Mutating a minibinder against threonylcarbamoyl-AMP synthase TsaC

The surface of TsaC covered by this binder was made mostly of strands and loops, with leucine, isoleucine and proline side chains lying among lysines and arginines. The 81-residue minibinder began with its first and fourth helices set against it. All structures here were computed, and every shift in binding is a prediction, not a measurement.

Target sequence: MIYLAQTDTTAGFLSKDYRELNRIKGRDEDKPCLITTSKFSELKTLVRVPDKFKNLVRRARKTTFLYPNLKAVRIVKECEHAQFLDIHGWLYSTSANLSGEKFDEIWAKSVADNIVDSEFKESASSRIYKISNKRIKKLR

Starting binder: GKQKVYEKYFDRGIGALIYDDLTKEQQKEFKKAFMKYLKEEIKKDKKLRKIKDLYDLFFEAFDKFMDEHGEEFEKKFEKKF

Folding the sequences together gives this model.
């Protein structure tokens, strides 16, 4: 099931199956995708959150953390997309475009199984940090 | 040895998650450049070699790489990092 939705950053494709996402983006089927959730409790089922940075991670907004198990997770808060994510627990997420191309609403609607939102806008991408037990470092 | 670990960090961290908007060819070029830099920088930089955790070492080197070469790739790929 591929959802097309307005995320906290841009129009996104979301699924429990990252292979479906990679297939419609025309990229390697085994590439990992960003994971999104609305709850810190869901994050703890996916990764081990370093104790040193637990409160930083809990408070972060519009920020993706890459963990040592190579999962990248963003907690989405205080928006309509967060309410959608509450239904699913977590979902893989990627930008709703072919790799290297711009968002095309007609195309995106044609490949998604479920259109969650009808209006889409671009906003700044999330900040991305690498995090470990000892270190945190901004990547983007 | 360690080469496969670093390639995994690139492929599953950098290439797939941070720069997922890049085309397959752009990612391949970017990976080649960074992996060459990493090999050379480990030889040159004593502070880098002191980092025991390979995950921390990799991303420290990547930060240096982006400081030194990031603008070059932004122009080449027409992307903002």
């Amino acid at each position: 099931m591929i959802y097309l939705a307005q995320t906290d950053t841009t129009a996104g494709f979301l699924s429990k199956d990252y292979r479906e996402l990679n297939r419609i983006k025309g990229r390697d089927e085994d590439k990992p995708c960003l994971i999104t959730t609305s709850k810190f409790s869901e994050l703890k089922t996916l990764v081990r959150v370093p104790d040193k940075f637990k409160n930083l991670v809990r408070r972060a907004r519009k920020t993706t953390f890459l963990y040592p198990n190579l999962k990248a997770v963003r907690i989405v808060k205080e928006c309509e997309h967060a309410q959608f994510l509450d239904i699913h627990g977590w979902l893989y997420s990627t930008s709703a475009n072919l790799s290297g191309e711009k968002f095309d609403e007609i195309w995106a609607k044609s490949v998604a199984d479920n259109i969650v939102d009808s209006e889409f806008k671009e906003s700044a991408s999330s900040r991305i940090y690498k995090i470990s037990n000892k270190r945190i470092k901004k990547l983007r | 040895g360690k080469q496969k670990v670093y390639e995994k960090y690139f492929d599953r961290g950098i290439g797939a998650l941070i720069y997922d908007d890049l085309t397959k060819e752009q990612q391949k070029e970017f990976k080649k450049a960074f992996m060459k830099y990493l090999k050379e920088e480990i030889k040159k930089d004593k502070k880098l070699r002191k980092i025991k955790d390979l995950y921390d070492l990799f991303f420290e080197a990547f930060d240096k790489f982006m400081d030194e070469h990031g603008e070059e790739f932004e122009k080449k790929f027409e992307k903002k990092f």

Each trial mutated the working design, meaning the best binder so far, and was compared with it.

1. With p.Ile18Tyr and p.Tyr55Met, predicted affinity was far lower. In the starting binder, Ile18 in helix 1 rested on target Ile128 and Leu139. Binder Tyr55 in helix 4 hydrogen-bonded to the backbone of target Leu66 and Tyr67. Methionine lacks that hydroxyl, and tyrosine may have fitted poorly at position 18, but the mutant could not be placed reliably on the target and neither mutation could be singled out.

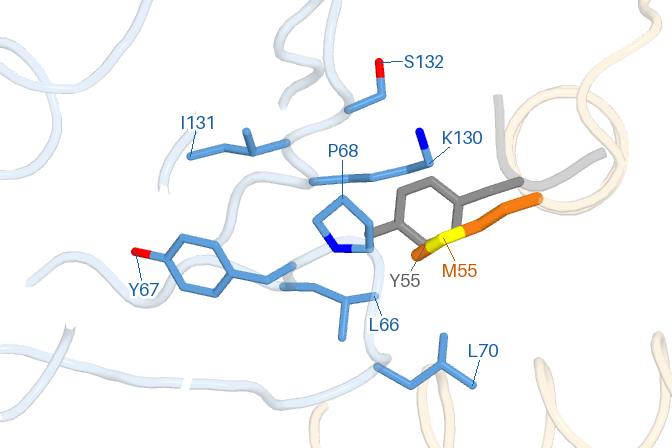
The p.Tyr55Met site with target Leu66, Tyr67, Pro68 and Lys130, showing the old side chain in gray, the new one in orange and target residues in blue. In every panel, a dashed line is a polar contact in that particular model; the text follows the consensus of the predictions, so the two can differ.

2. The pair p.Arg12Phe and p.Asp21Ser was predicted to bind far worse. Binder Arg12 in helix 1 had lain against target Pro32 and Leu70, while the binder's loop residue Asp21 only grazed target Gly100. A rigid ring may have been a poor substitute for arginine's flexible chain, though no dependable model of the complex emerged to show it.

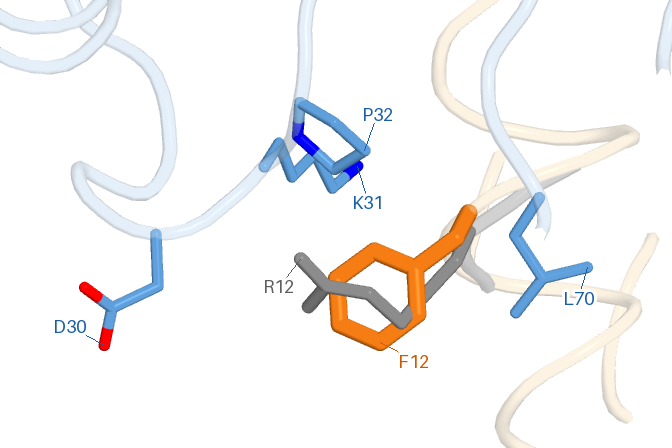
The p.Arg12Phe site with target Asp30, Lys31, Pro32 and Leu70.

3. On its own, p.Gly13Ile lowered predicted affinity sharply. Binder Gly13 in helix 1 had just brushed target Leu66, and the mutant had no well-defined binding position. Glycine lets a helix approach other surfaces closely, so there was probably too little room for a branched side chain.

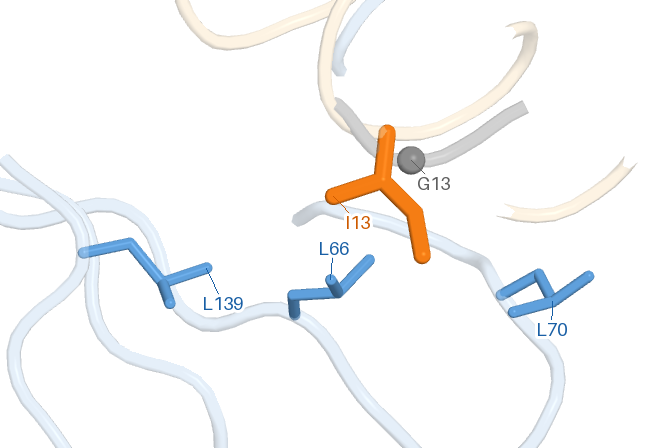
The p.Gly13Ile site with target Leu66, Leu70 and Leu139.

4. Combining p.Ile51Phe and p.Phe59Leu gave a design predicted to bind much worse. The binder's loop residue Ile51 had leaned on target Arg135, and its Phe59 in helix 4 had sat among target Leu66, Lys130 and Leu139. Leucine may have underfilled that patch, or the new ring may have crowded the loop. The modelled complex was too uncertain to tell.

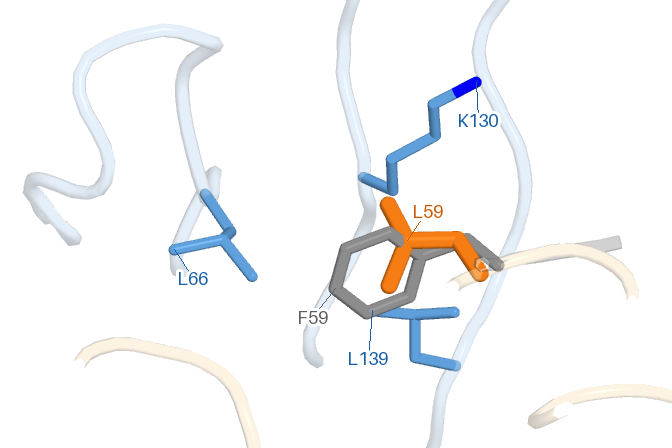
The p.Phe59Leu site with target Leu66, Lys130 and Leu139.

5. With p.Asp20Leu and p.Asp63Ser, the binder was predicted to bind better, and this became the working design. Its loop position 20 gave up a salt bridge to target Arg27 for only faint contact with target Arg27 and Ser99. In helix 4, Ser63 lost aspartate's salt bridge to target Lys137, but stayed against that residue and hydrogen-bonded to the backbone of target Lys138. Binder Leu17 also gained packing with target Leu66 and Ile128, and binder Asp21 a hydrogen bond to target Asn97. A closer fit seems to have outweighed the lost charge pairs, although the credit could not be divided between the mutations.

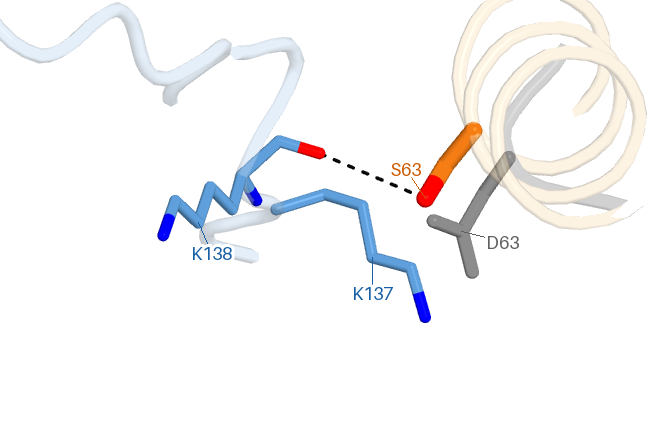
The p.Asp63Ser site with target Lys137 and Lys138.

6. The single mutation p.Tyr55Gln raised predicted affinity and was kept. In the working design, the tyrosine had hydrogen-bonded to the backbone of target Leu66, Tyr67 and Ile131 and packed broadly around them. Glutamine instead bonded to the backbone of target Pro68 and to target Lys130, lying against both. Target Leu70 gained packing with binder Phe59 and lost it with binder Lys8 and Tyr9, and binder Asp56 lost a salt bridge to target Lys130. The slimmer amide, which both donates and accepts hydrogen bonds, may have let helix 4 settle more favorably.

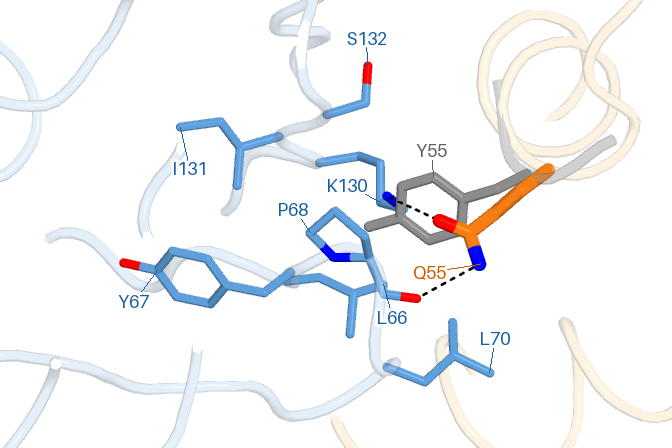
The p.Tyr55Gln site with target Leu66, Tyr67, Pro68, Leu70 and Lys130.

7. Predicted affinity with p.Lys8Ile and p.Ala16Tyr, both in helix 1, was far lower. Binder position 8 lost its light touch on target Leu70. Binder Ala16 had rested on target Pro32, whereas the tyrosine lay on target Lys31. Losing the snug fit on proline may have contributed, and new packing between binder Phe62 and target Leu139 did not compensate.

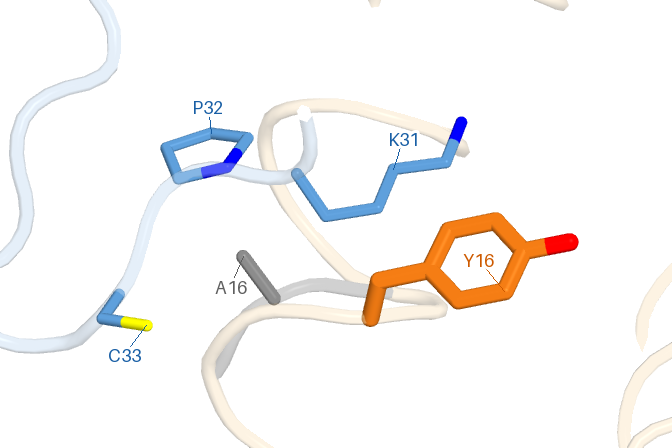
The p.Ala16Tyr site with target Lys31, Pro32 and Cys33.

8. The mutation p.Ile14Leu left predicted affinity about the same and was not kept. Binder Ile14 in helix 1 had no consistent target contact, and leucine only skimmed target Leu139, while binder Arg12 lost its packing on target Leu70. This was consistent with a conservative swap at the rim of the interface.

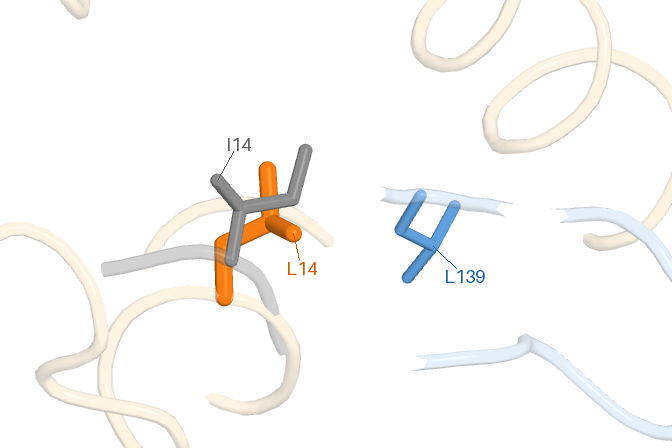
The p.Ile14Leu site with target Leu139.

9. Together, p.Ala16Tyr and p.Ile18Glu made a design predicted to bind worse. This time binder Tyr16 stayed on target Pro32 and also reached target Cys33, Leu34 and Ala72. Binder Ile18, by now only lightly touching target Ile128 and Leu139, gave way to a glutamate paired with target Arg140. These added contacts did not explain the loss. Both designs with Tyr16 fell back, suggesting that a small residue suited the position, but tyrosine was never tested alone.

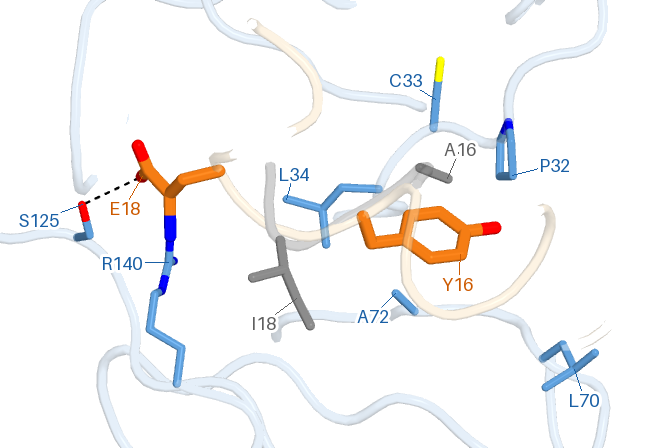
The p.Ala16Tyr and p.Ile18Glu sites with target Pro32, Cys33, Leu34, Ala72 and Arg140.

10. After p.Glu78Gly, predicted affinity was essentially unchanged, and the working design stood. Neither residue at this loop position near the binder's C-terminus held any lasting contact with the target. Elsewhere, binder Phe62 picked up target Leu139 and binder Arg12 let go of target Leu70, with no evident net effect.

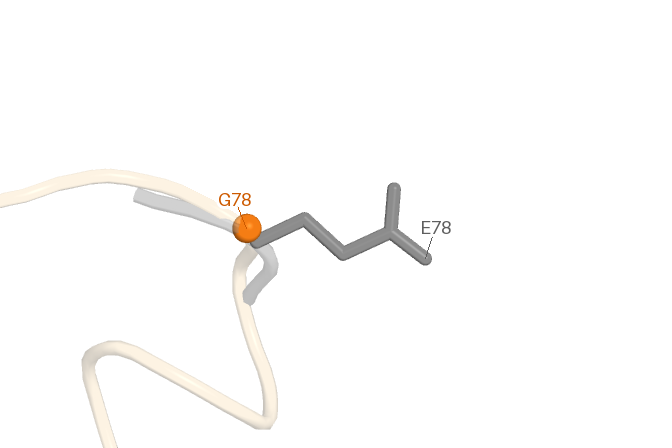
The p.Glu78Gly site, with no target residue near enough to be drawn.

11. The binder carrying p.Asp56Glu was predicted to bind worse. Its Asp56 in helix 4 had hydrogen-bonded to target Ser132 and lain against target Arg135 in a salt bridge. Glutamate kept both polar links, but its packing moved to the serine, and binder Glu60 lost its own salt bridge to the arginine. Binder Tyr9 and Phe62 gained contact with target Leu70 and Leu139, respectively. Since the charge was the same, the extra methylene probably disturbed a closely spaced network.

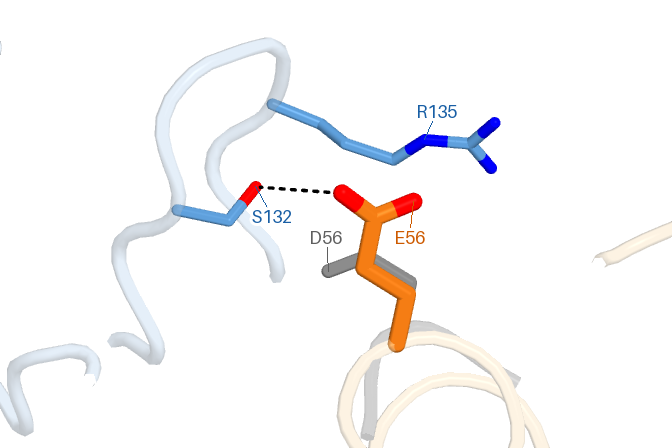
The p.Asp56Glu site with target Ser132 and Arg135.

12. With p.Glu60Asp and p.Lys79Leu, the design was predicted to bind about as well as before, and neither was kept. Binder Glu60 in helix 4 had formed salt bridges to target Arg135 and Lys137. The shorter aspartate kept the bridge to the arginine and still lay against the lysine. The binder's loop position 79 lost glancing contacts with target Gly100 and Glu101. The salt bridge to target Lys137 therefore looked dispensable.

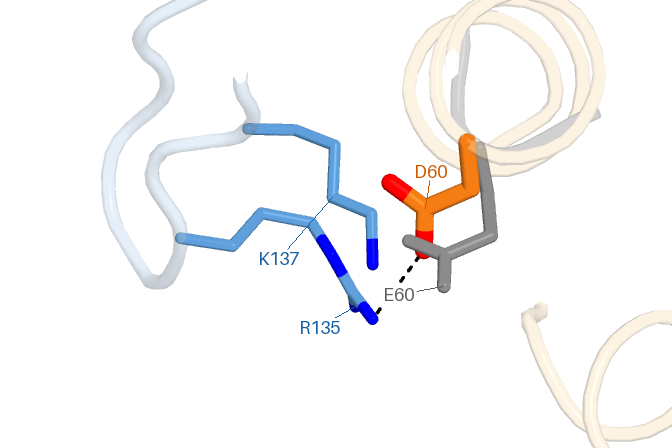
The p.Glu60Asp site with target Arg135 and Lys137.

13. Introducing p.Tyr19Glu and p.Asp56Leu made predicted affinity far lower, with no trustworthy bound arrangement. Binder Tyr19 in helix 1 had scarcely reached target Leu139, though it may have supported the binder's own fold. Leucine at position 56 could supply neither the hydrogen bond to target Ser132 nor the salt bridge to target Arg135. Either mutation could have contributed.

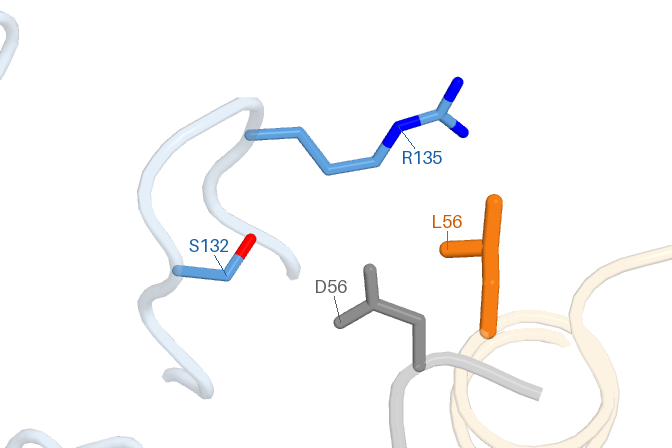
The p.Asp56Leu site with target Ser132 and Arg135.

14. Pairing p.Ile18Leu with p.Asp56Leu lowered predicted affinity. Binder Leu56 still lay on target Arg135 but had lost aspartate's polar links. Binder position 18 traded marginal contact with target Ile128 and Leu139 for marginal contact with target Arg140, and binder Phe62 gained target Leu139. Read with trial 11, this suggested that position 56 needed both charge and short reach. The milder loss than in trial 13 hinted that p.Tyr19Glu had done harm of its own.

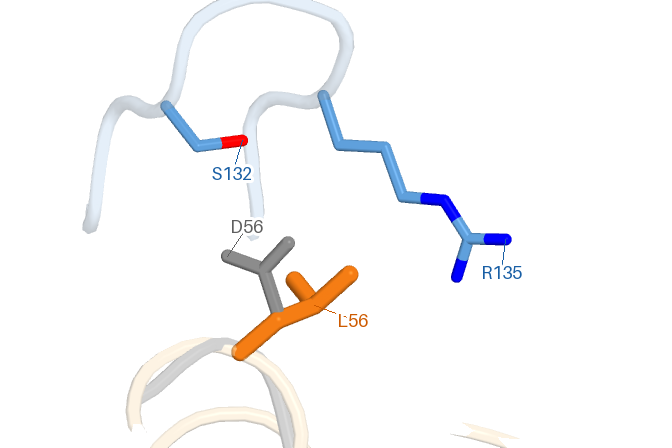
The p.Asp56Leu mutation beside target Ser132 and Arg135.

15. The combination of p.Lys8Tyr, p.Leu20Glu and p.Gly70Lys was predicted to bind better and became the working design. Binder Tyr8 settled on target Leu70, which lysine had only grazed. Where binder Leu20 had made faint contacts, glutamate lay against target Thr94 and hydrogen-bonded to it and to the backbone of target Ser95. Position 70 in helix 4 had no stable target contact before or after. Binder Arg12 left target Leu70 and bonded to the backbone of target Asp30, while binder Phe62 met target Leu139. A ring covering leucine and a carboxylate reaching hydrogen-bond donors were both plausible gains, but neither was isolated.

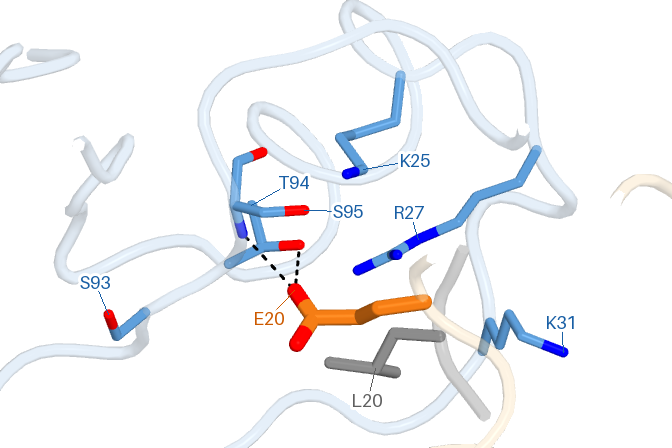
The p.Leu20Glu site with target Lys25, Arg27, Lys31, Thr94 and Ser95.

16. With p.Arg12Glu and p.Gln55Glu, predicted affinity was lower. Binder position 12 lost its hydrogen bond to the backbone of target Asp30 and most of its contact with target Pro32. Binder Glu55 formed a salt bridge to target Lys130 but lost the packing and backbone bond at target Pro68. A charged glutamate cannot donate a hydrogen bond to a backbone carbonyl, which may have mattered at either site.

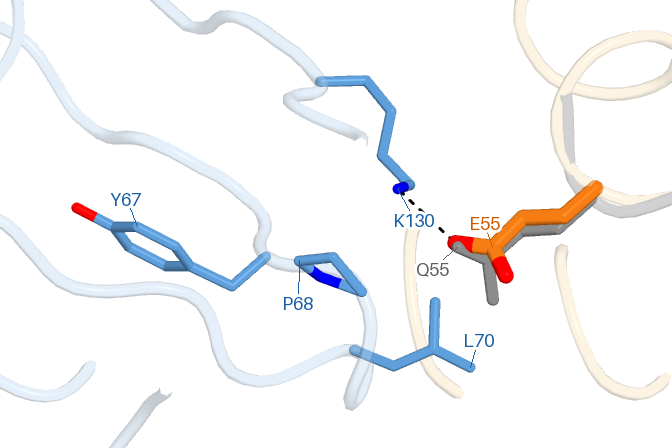
The p.Gln55Glu site with target Tyr67, Pro68, Leu70 and Lys130.

17. The mutation p.Gly15Asp made no appreciable difference to predicted affinity and was not kept. Binder Gly15 in helix 1 had brushed target Lys31, and aspartate formed a salt bridge with it, while binder Arg12 regained target Leu70. The charge pair may have done little more than repay the cost of shedding water.

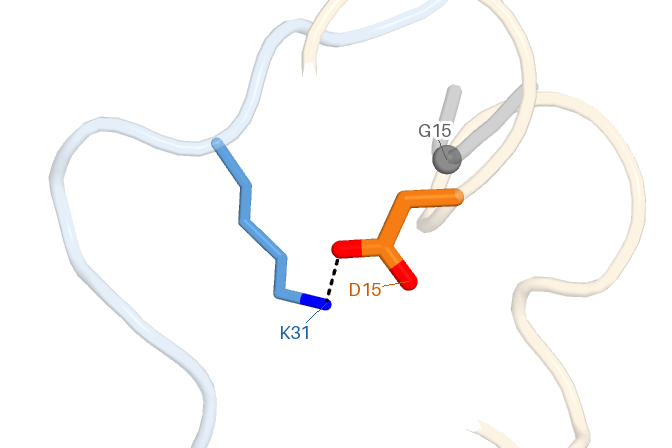
The p.Gly15Asp site with target Lys31.

The best design overall came from trial 15. Relative to the start it carried p.Lys8Tyr, p.Asp20Glu (by way of leucine), p.Tyr55Gln, p.Asp63Ser and p.Gly70Lys. It was predicted to bind far better than the starting binder, and its interface was modelled with confidence.

Final binder: GKQKVYEYYFDRGIGALIYEDLTKEQQKEFKKAFMKYLKEEIKKDKKLRKIKDLQDLFFEAFSKFMDEHKEEFEKKFEKKF

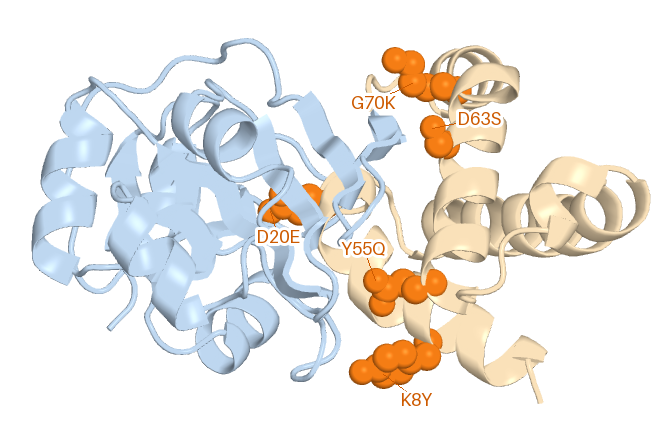
The whole final complex, with the target in pale blue, the binder in pale orange and the side chains that differ from the start as orange spheres.

Against this surface, the predictions favored a hydrophobic center bordered by well-placed hydrogen bonds. Binder Tyr8, Leu17, Phe59 and Phe62 supplied the aromatic and aliphatic cover for target Leu66, Leu70, Ile128 and Leu139. Single mutations gave the clearest preferences in the binder: glycine over isoleucine at 13, glutamine over tyrosine at 55, and aspartate over glutamate at 56, facing target Ser132 and Arg135. With less certainty, the predictions favored arginine at 12, a small residue at 16, glutamate at 20, either acid at 60 and serine at 63. They argued against bulk at binder positions 13 and probably 16, against lengthening or neutralizing the acid at 56, and against trading backbone hydrogen bonds for negative charge. Although the target site was rich in lysine and arginine, none of the designs that added an acid in a new salt bridge was predicted to bind better.